# Reading a minibinder interface on a Solanum verrucosum protein

A tryptophan in an exposed loop was the most distinctive residue of this site. It belonged to the target, an integrase zinc-binding domain-containing protein from Solanum verrucosum (possibly just one domain of it), and the binder was a 65-residue miniprotein. Nothing was tested at the bench: all structures and effects on binding were model predictions.

Target sequence: MVHNGSESQFVMDVKFKQDLDHLLVELKEFVLKRSVEAFSQGGDGVLRYQGQLCVPDDDGLREQILEEAHSSRYSIHPGATKMYHDLREVYWWNGMKRDIEGFVAKCPNCQQVKAT

Starting binder: QFSPKARKIFHKYLAEVLVNGGKNEDKAIAEMEKALRSNGFPEEEIEAMIKRFREIVEDFKEQQQ

Computed backbone of the complex, before any changes:
């Protein structure tokens, strides 16, 4: 769970890894050069999309978020639509909706078709 | 799969589309294609990059709903 305005080790880890993501680096450069409405870099140096934390494509960080949201927050493995609506309140990355759909489609518990 | 130079060109134009809210995709692709061709990249790689570019922008627009 992300706290409003709080700095955490997770947010600092994301900040560091944003500079390893080629797309996010280009977005930061645009934000530094001109006023961009949807993307912003706060005083903490963290890139956000409409206030949501931009999550880099780095070493399974996105997968870690998906696993936590699907398993630990919800005991019943929420479907892709609900999971997306919950996660988009906090996080952004391009292709996040598609990644969530793929994650849910591959989940063993969600693939267990009940013979009822 | 794309070389470092090709990826840099790709992400430059992709970022521009995203900061503009997903607008002007066709113009950005045309400019990216011109830049890639000017740098000597083969047509096969350029076509693959255009396909990937359009997929990413489509995903972005779907997430804006």
């Amino acid at each position: 769970m992300v706290h409003n305005g709080s700095e955490s080790q997770f947010v600092m880890d994301v900040k560091f890894k944003q500079d390893l993501d080629h797309l996010l680096v280009e977005l930061k450069e645009f934000v530094l050069k001109r006023s961009v409405e949807a993307f912003s870099q706060g005083g903490d140096g963290v890139l956000r999309y409409q206030g949501q934390l931009c999550v880099p494509d780095d070493d399974g960080l996105r997968e870690q978020i998906l696993e936590e949201a699907h398993s630990s927050r919800y005991s019943i493995h929420p479907g892709a639509t609900k999971m997306y609506h919950d996660l988009r309140e906090v996080y952004w990355w391009n292709g996040m909706k598609r990644d969530i759909e793929g994650f849910v489609a591959k989940c063993p518990n969600c693939q267990q078709v009940k013979a009822t | 799969q794309f070389s470092p130079k090709a990826r840099k060109i790709f992400h430059k134009y992709l970022a521009e589309v995203l900061v503009n809210g997903g607008k002007n995709e066709d113009k950005a692709i045309a400019e990216m294609e011109k830049a890639l061709r000017s740098n000597g990249f083969p047509e096969e790689e350029i076509e693959a990059m255009i396909k990937r570019f359009r997929e990413i922008v489509e995903d972005f627009k779907e997430q804006q709903q």

The binder's helix 1 lay along the target helix bearing H22, L23, E26, L27 and F30. Its helix 3 met that tryptophan, the target's W92, and the stretch running on to R98. Each round mutated the incumbent, meaning the best design so far.

## The contact faces of helices 1 and 3

Round 1 changed A to S at position 15 in helix 1 and E to F at position 62 in helix 3, and came out behind in the prediction. The binder's A15 had nestled among target residues E26, L27 and F30. Serine lost F30, perhaps because a hydroxyl suited this oily patch poorly. The new phenylalanine reached the target's K97, but the starting design stayed.

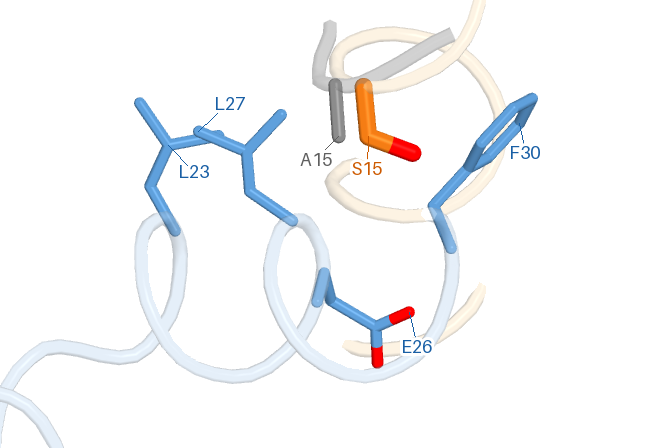
A to S at position 15 near target L23, E26, L27 and F30, with the old side chain gray, the new one orange and target residues blue. Each close-up shows one of several predicted models, with close polar atoms joined by dashes; the text follows the consensus of the predictions, so the two can differ.

Round 2 combined V to L at position 19 with F to L at position 60, and was expected to be a much weaker binder. In helix 1, leucine added target L27 and F39 to valine's contacts with F30 and V36, while the binder's N20 lost its hydrogen bond to target R34. In helix 3, F60 had rested against the target's Y49 and W92. Its replacement only grazed Y49 and N94, suggesting that this aromatic surface needed a broad ring.

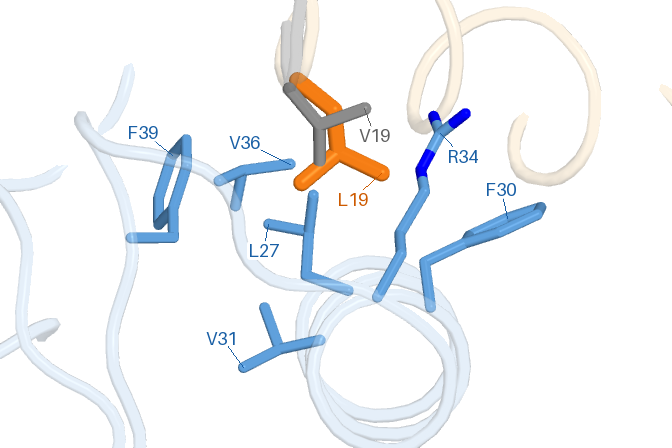
V to L at position 19, with target L27, F30, R34, V36 and F39.

With P to E at position 4 and L to M at position 18, round 3 came out ahead in the prediction. Both sat in helix 1. Methionine kept leucine's contacts with target L23 and F39 and added L27 and N94, plausibly because its long, flexible chain could follow the cleft. Glutamate brushed the target's H22, and the binder's F60 gained a backbone hydrogen bond to N94. The pair entered the incumbent together, so neither earned sole credit.

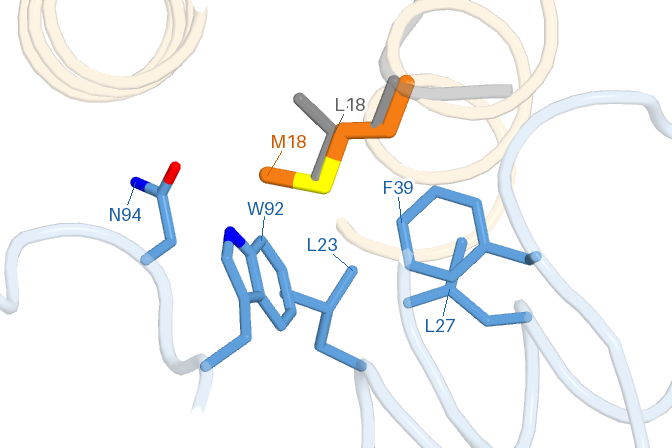
L to M at position 18, with target L23, L27, F39, W92 and N94.

Round 4 made three mutations in helix 1, E to D at position 4, R to M at position 7 and A to L at position 15, and fell far behind in the prediction. Positions 4 and 7 lost their faint contact with target H22. Leucine kept alanine's partners, but the binder's H11, L14 and E16 lost target H22, L23 and F30 respectively. Its bulk may have propped the helices apart.

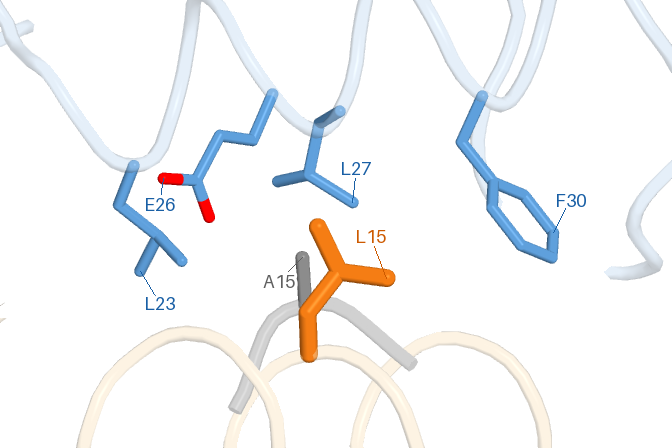
A to L at position 15, with target L23, E26, L27 and F30.

In round 5, R to W at position 7, K to Q at position 8 and F to M at position 60 gave what was expected to be a far weaker binder. Positions 7 and 8 gave up only glancing contacts with target H22 and E26. Methionine at 60 held none of the ring's contacts with target Y49, W92 and N94, so greasiness alone seemed insufficient there.

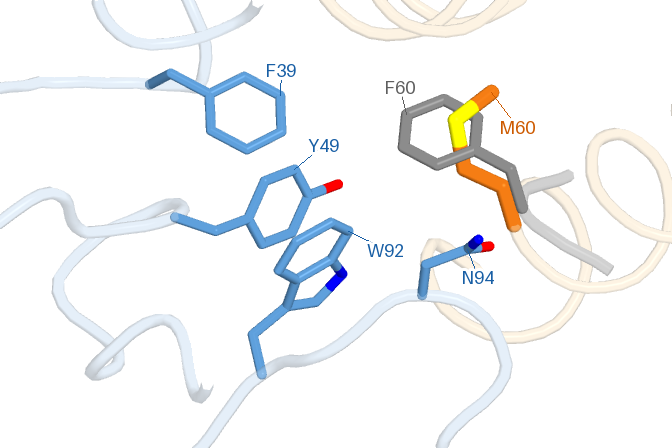
F to M at position 60, with target F39, Y49, W92 and N94.

Round 6 paired E to R at position 4 with A to L at position 15, and the prediction put it far behind. Arginine found no lasting partner. Leucine traded target F30 for L23, while the binder's M18 slipped off L23 and N94 toward W92. As in round 4, enlarging position 15 coincided with disturbed neighbours.

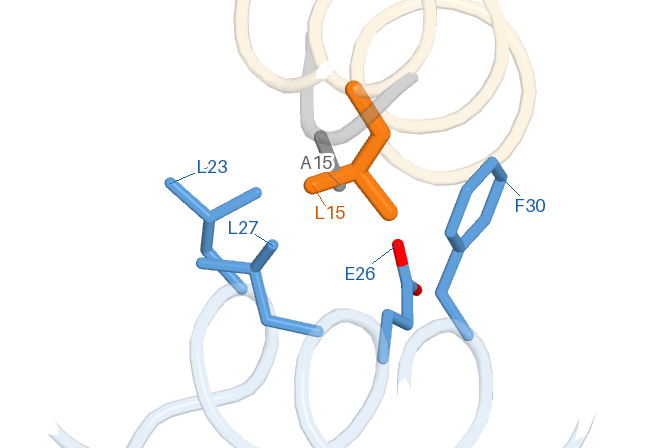
A to L at position 15 beside target L23, E26, L27 and F30.

Round 7 tried A to Y at position 15 and M to G at position 18; a much weaker binder was expected. The model could not place it reliably, so its contacts were unknown. Tyrosine probably crowded the target helix, while glycine removed the side chain spanning target L23, L27, F39 and N94 and may have loosened helix 1.

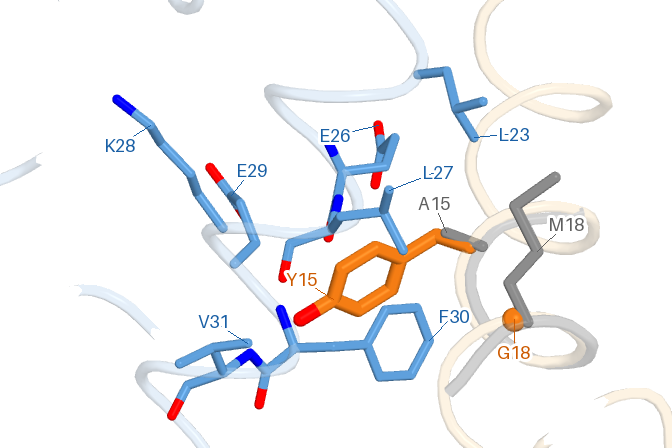
A to Y at position 15 and M to G at position 18, overlaid on the incumbent's pose near target L23, E26, L27 and F30.

## The polar rim and the tryptophan loop

Round 8 brought R to K at position 7, K to R at position 12 and G to N at position 21, and came out ahead in the prediction. In helix 1, lysine settled more firmly against target H22. Arginine, whose broad charged tip pairs well with carboxylates, added a salt bridge to target E26, despite approaching the like-charged K33. The asparagine, in a loop, skimmed target E37 and A38. All three mutations were carried forward, their shares unresolved.

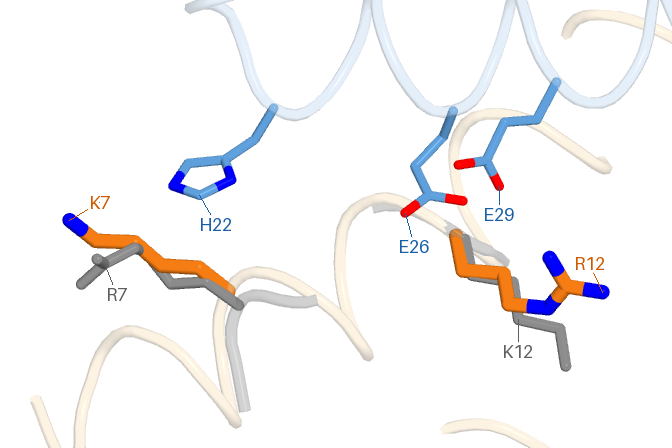
K to R at position 12 and R to K at position 7, with target H22, E26 and E29.

A to H at position 15 and Q to V at position 63 left round 9 far behind in the prediction. No dependable pose emerged. In helix 3, the binder's Q63 had hydrogen-bonded to the backbone of target W93, G95, M96 and K97, which a valine side chain cannot do. Histidine also added bulk at 15, so either mutation could have been responsible.

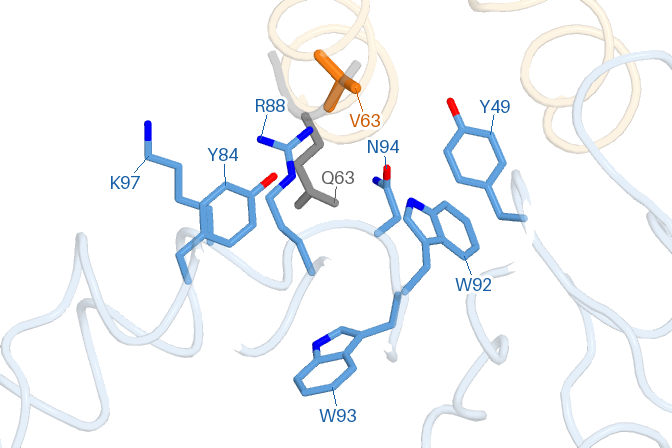
Q to V at position 63, overlaid on the incumbent's pose near target Y84, W92, W93, N94 and K97.

Round 10 changed E to L at position 4 and K to R at position 8, and finished about level in the prediction. The binder's E4, by now hydrogen-bonded to target H22, gave way to a leucine that merely brushed it. Arginine lightly touched H22 and E26. That hydrogen bond appeared dispensable, and the incumbent stood.

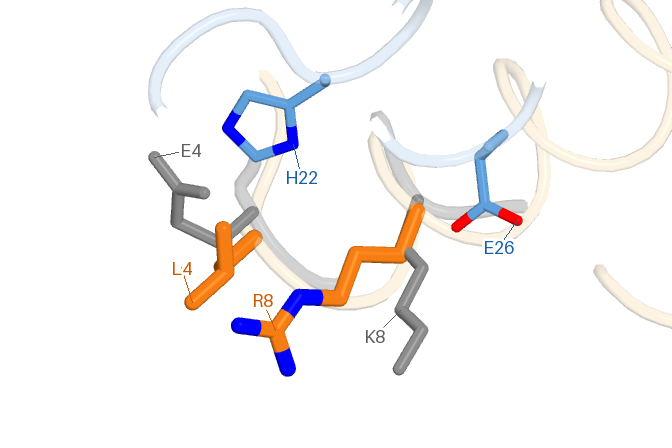
K to R at position 8 and E to L at position 4, with target H22 and E26.

Round 11, with I to N at position 56 and Q to M at position 64, was expected to be a stronger binder. Both lay in helix 3. Asparagine kept the backbone hydrogen bond to target N94 and added another through its amide, a natural match for a polar loop. Methionine, like glutamine, only grazed target Y49. The binder's M18, D59 and F60 also gained contacts with target L27, G95 and F39 respectively. This became the incumbent, with the new hydrogen bond a plausible but unisolated cause.

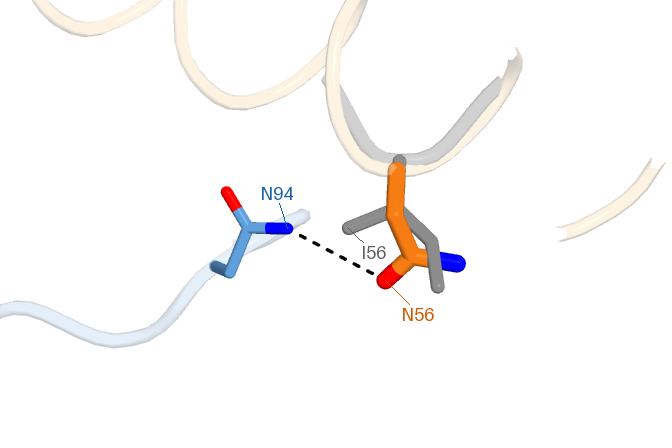
I to N at position 56, with target N94.

After K to I at position 7 and E to Y at position 16, the prediction for round 12 was essentially unchanged. These helix 1 positions still leaned on target H22 and F30 respectively, apparently tolerating quite different chemistry. The bond between binder N20 and target R34 disappeared without evident cost. Neither mutation was kept.

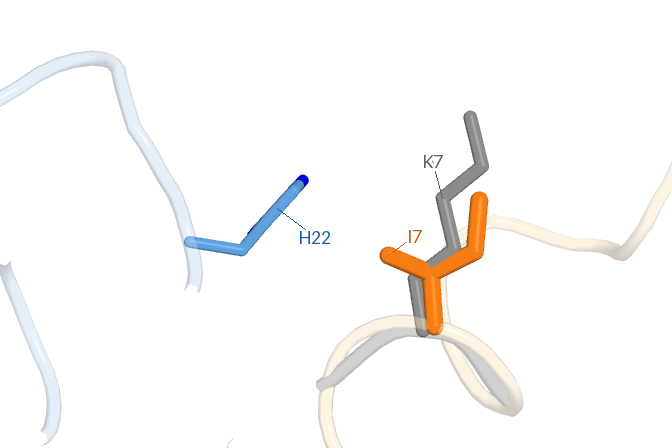
K to I at position 7, with target H22.

Round 13 introduced R to K at position 12 and F to V at position 60, and was expected to be a far weaker binder. Lysine lost the salt bridge to target E26. Valine retained the backbone bond to target N94 but lacked the ring's reach to F39, Y49 and W92. Since lysine had been present in earlier incumbents, the missing ring seemed the likelier main cause.

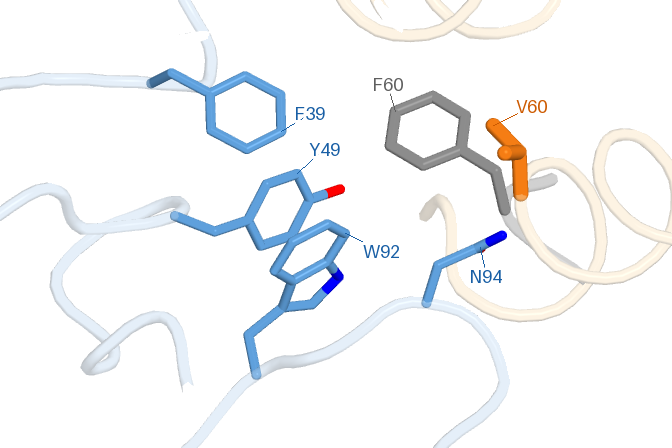
F to V at position 60, with target F39, Y49, W92 and N94.

For round 14, E to D at position 4 and K to R at position 8 produced a virtual tie in the prediction. Aspartate preserved the hydrogen bond to target H22, while arginine touched H22 more loosely than lysine had and brushed E26. The incumbent remained. Aspartate's tolerance here suggested that round 4 had suffered from its other mutations.

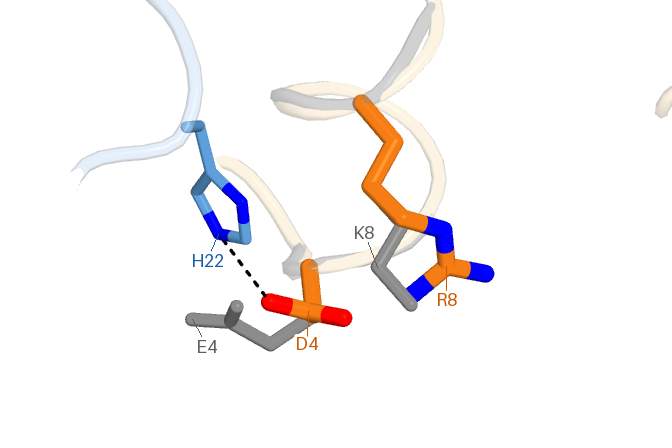
K to R at position 8 and E to D at position 4, with target H22.

## The hydrophobic cleft and its borders

Round 15 combined M to Y at position 18, N to E at position 56 and F to E at position 60, and came out far behind in the prediction. Its placement was too uncertain to read. A rigid tyrosine may not have fitted where methionine lay among target L23, L27, F39, W92 and N94. Glutamate replaced the amide partner of N94 at 56, and at 60 would have pressed a charge against aromatic rings.

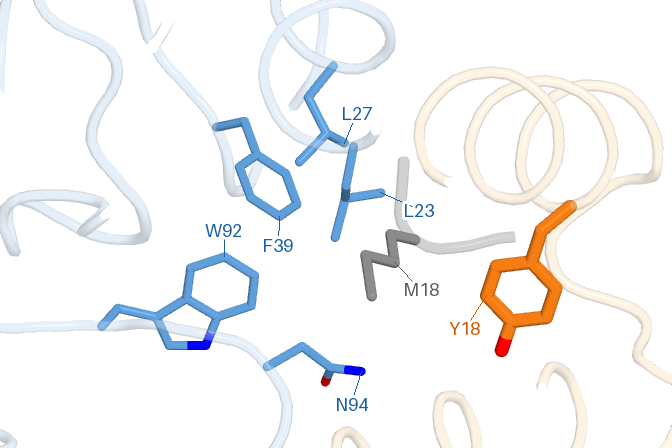
M to Y at position 18, overlaid on the incumbent's pose near target L23, L27, F39, W92 and N94.

D to N at position 59 and E to M at position 62 put round 16 neither ahead nor behind in the prediction. These helix 3 acids had formed salt bridges with target R98 and K97 respectively. Asparagine substituted a hydrogen bond to R98, and methionine just brushed that residue. The bridges seemed to add little, perhaps because water competes for surface charges. The incumbent was retained.

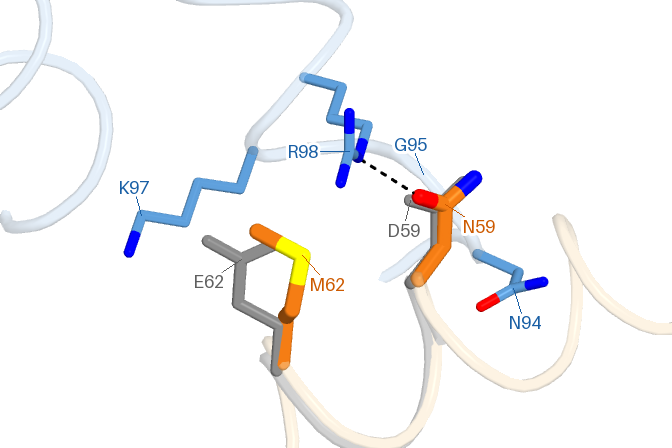
D to N at position 59 and E to M at position 62, with target G95, K97 and R98.

Round 17 made M to V at position 18, N to L at position 56 and Q to W at position 63, and was expected to be a much weaker binder. Valine reached only target L27 and F39, and leucine lost the side-chain bond to N94. Tryptophan spread over target Y49, Y84, R88, W92 and M96 and gained a backbone bond to R88, but forfeited glutamine's hydrogen bonds. Its broad contact did not rescue the combination.

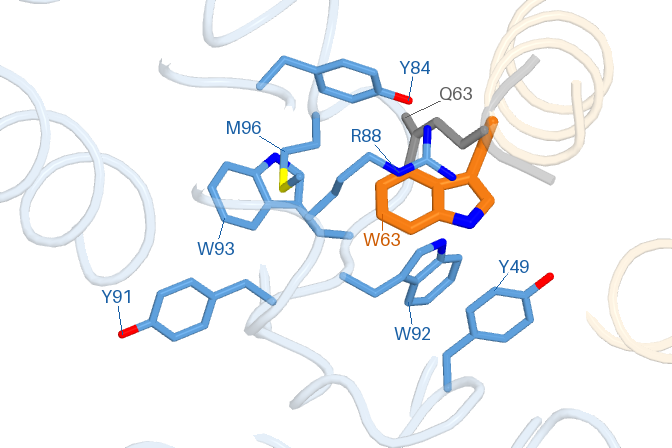
Q to W at position 63, with target Y49, Y84, R88, W92 and M96.

With H to Y at position 11, A to Y at position 15 and Q to D at position 63, round 18 trailed far behind in the prediction. The model found no trustworthy arrangement. The binder's H11 had lain in helix 1 against target H22 and L23, and tyrosines at 11 and 15 may have overfilled that face. Aspartate was shorter than glutamine and could not donate hydrogen bonds to the target backbone.

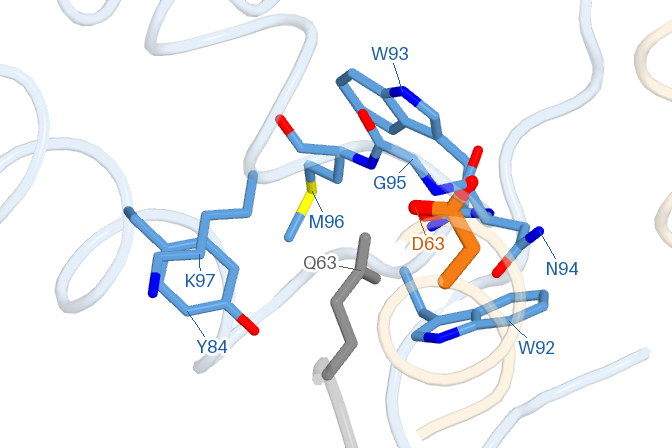
Q to D at position 63, overlaid on the incumbent's pose near target W93, G95, M96 and K97.

Round 19 changed L to Y at position 14 and E to Q at position 62, and a far weaker binder was expected. In helix 1, tyrosine kept target L23 and hydrogen-bonded to N94, but the binder's M18 lost contact with N94 and its N56 lost the side-chain bond. Glutamine let go of target K97. Because round 16 had tolerated losing that salt bridge, tyrosine's displacement of established partners was the likelier explanation.

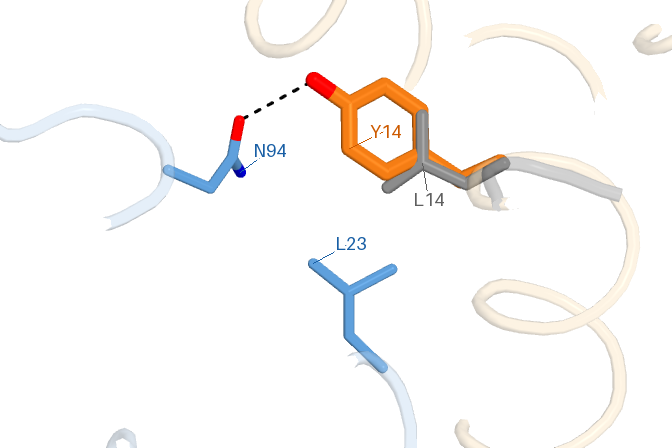
L to Y at position 14, with target L23 and N94.

## The whole interface

The best design was the incumbent from round 11, which also carried the mutations of rounds 3 and 8. It came out far ahead of the start in the prediction, with a confidently modelled interface.

Final binder: QFSEKAKKIFHRYLAEVMVNNGKNEDKAIAEMEKALRSNGFPEEEIEAMIKRFRENVEDFKEQMQ

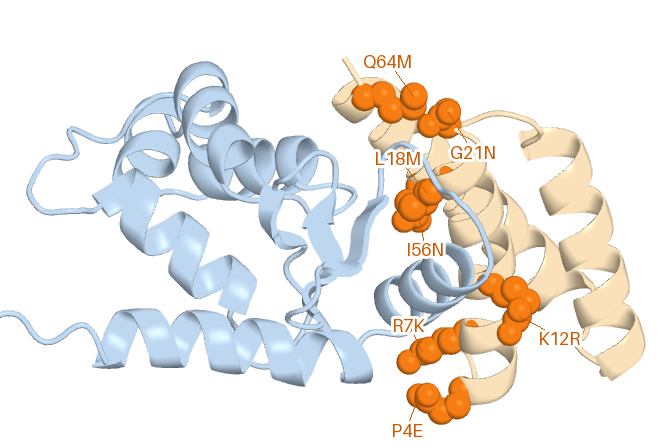
The final complex, with the target pale blue, the binder pale orange and side chains that differ from the start as orange spheres.

Although mutations were always tried in groups, the predictions favored a consistent pattern. In helix 1, they preferred a small alanine at binder position 15 against target E26, L27 and F30, and a flexible methionine at 18 reaching toward F39 and W92. Leucine at 14 and valine at 19 flanked these, and arginine at 12 paired with target E26. In helix 3, they favored phenylalanine at 60 against target F39, Y49 and W92, asparagine at 56 for N94, and glutamine at 63 for the backbone around G95.

Binder positions 4, 7, 8, 16, 59 and 62 each accepted some substitution with little predicted effect. The changes to avoid, by these predictions, were enlarging position 15, shortening or stiffening 18, removing the ring at 60, replacing the amide at 63, and crowding target N94 from position 14.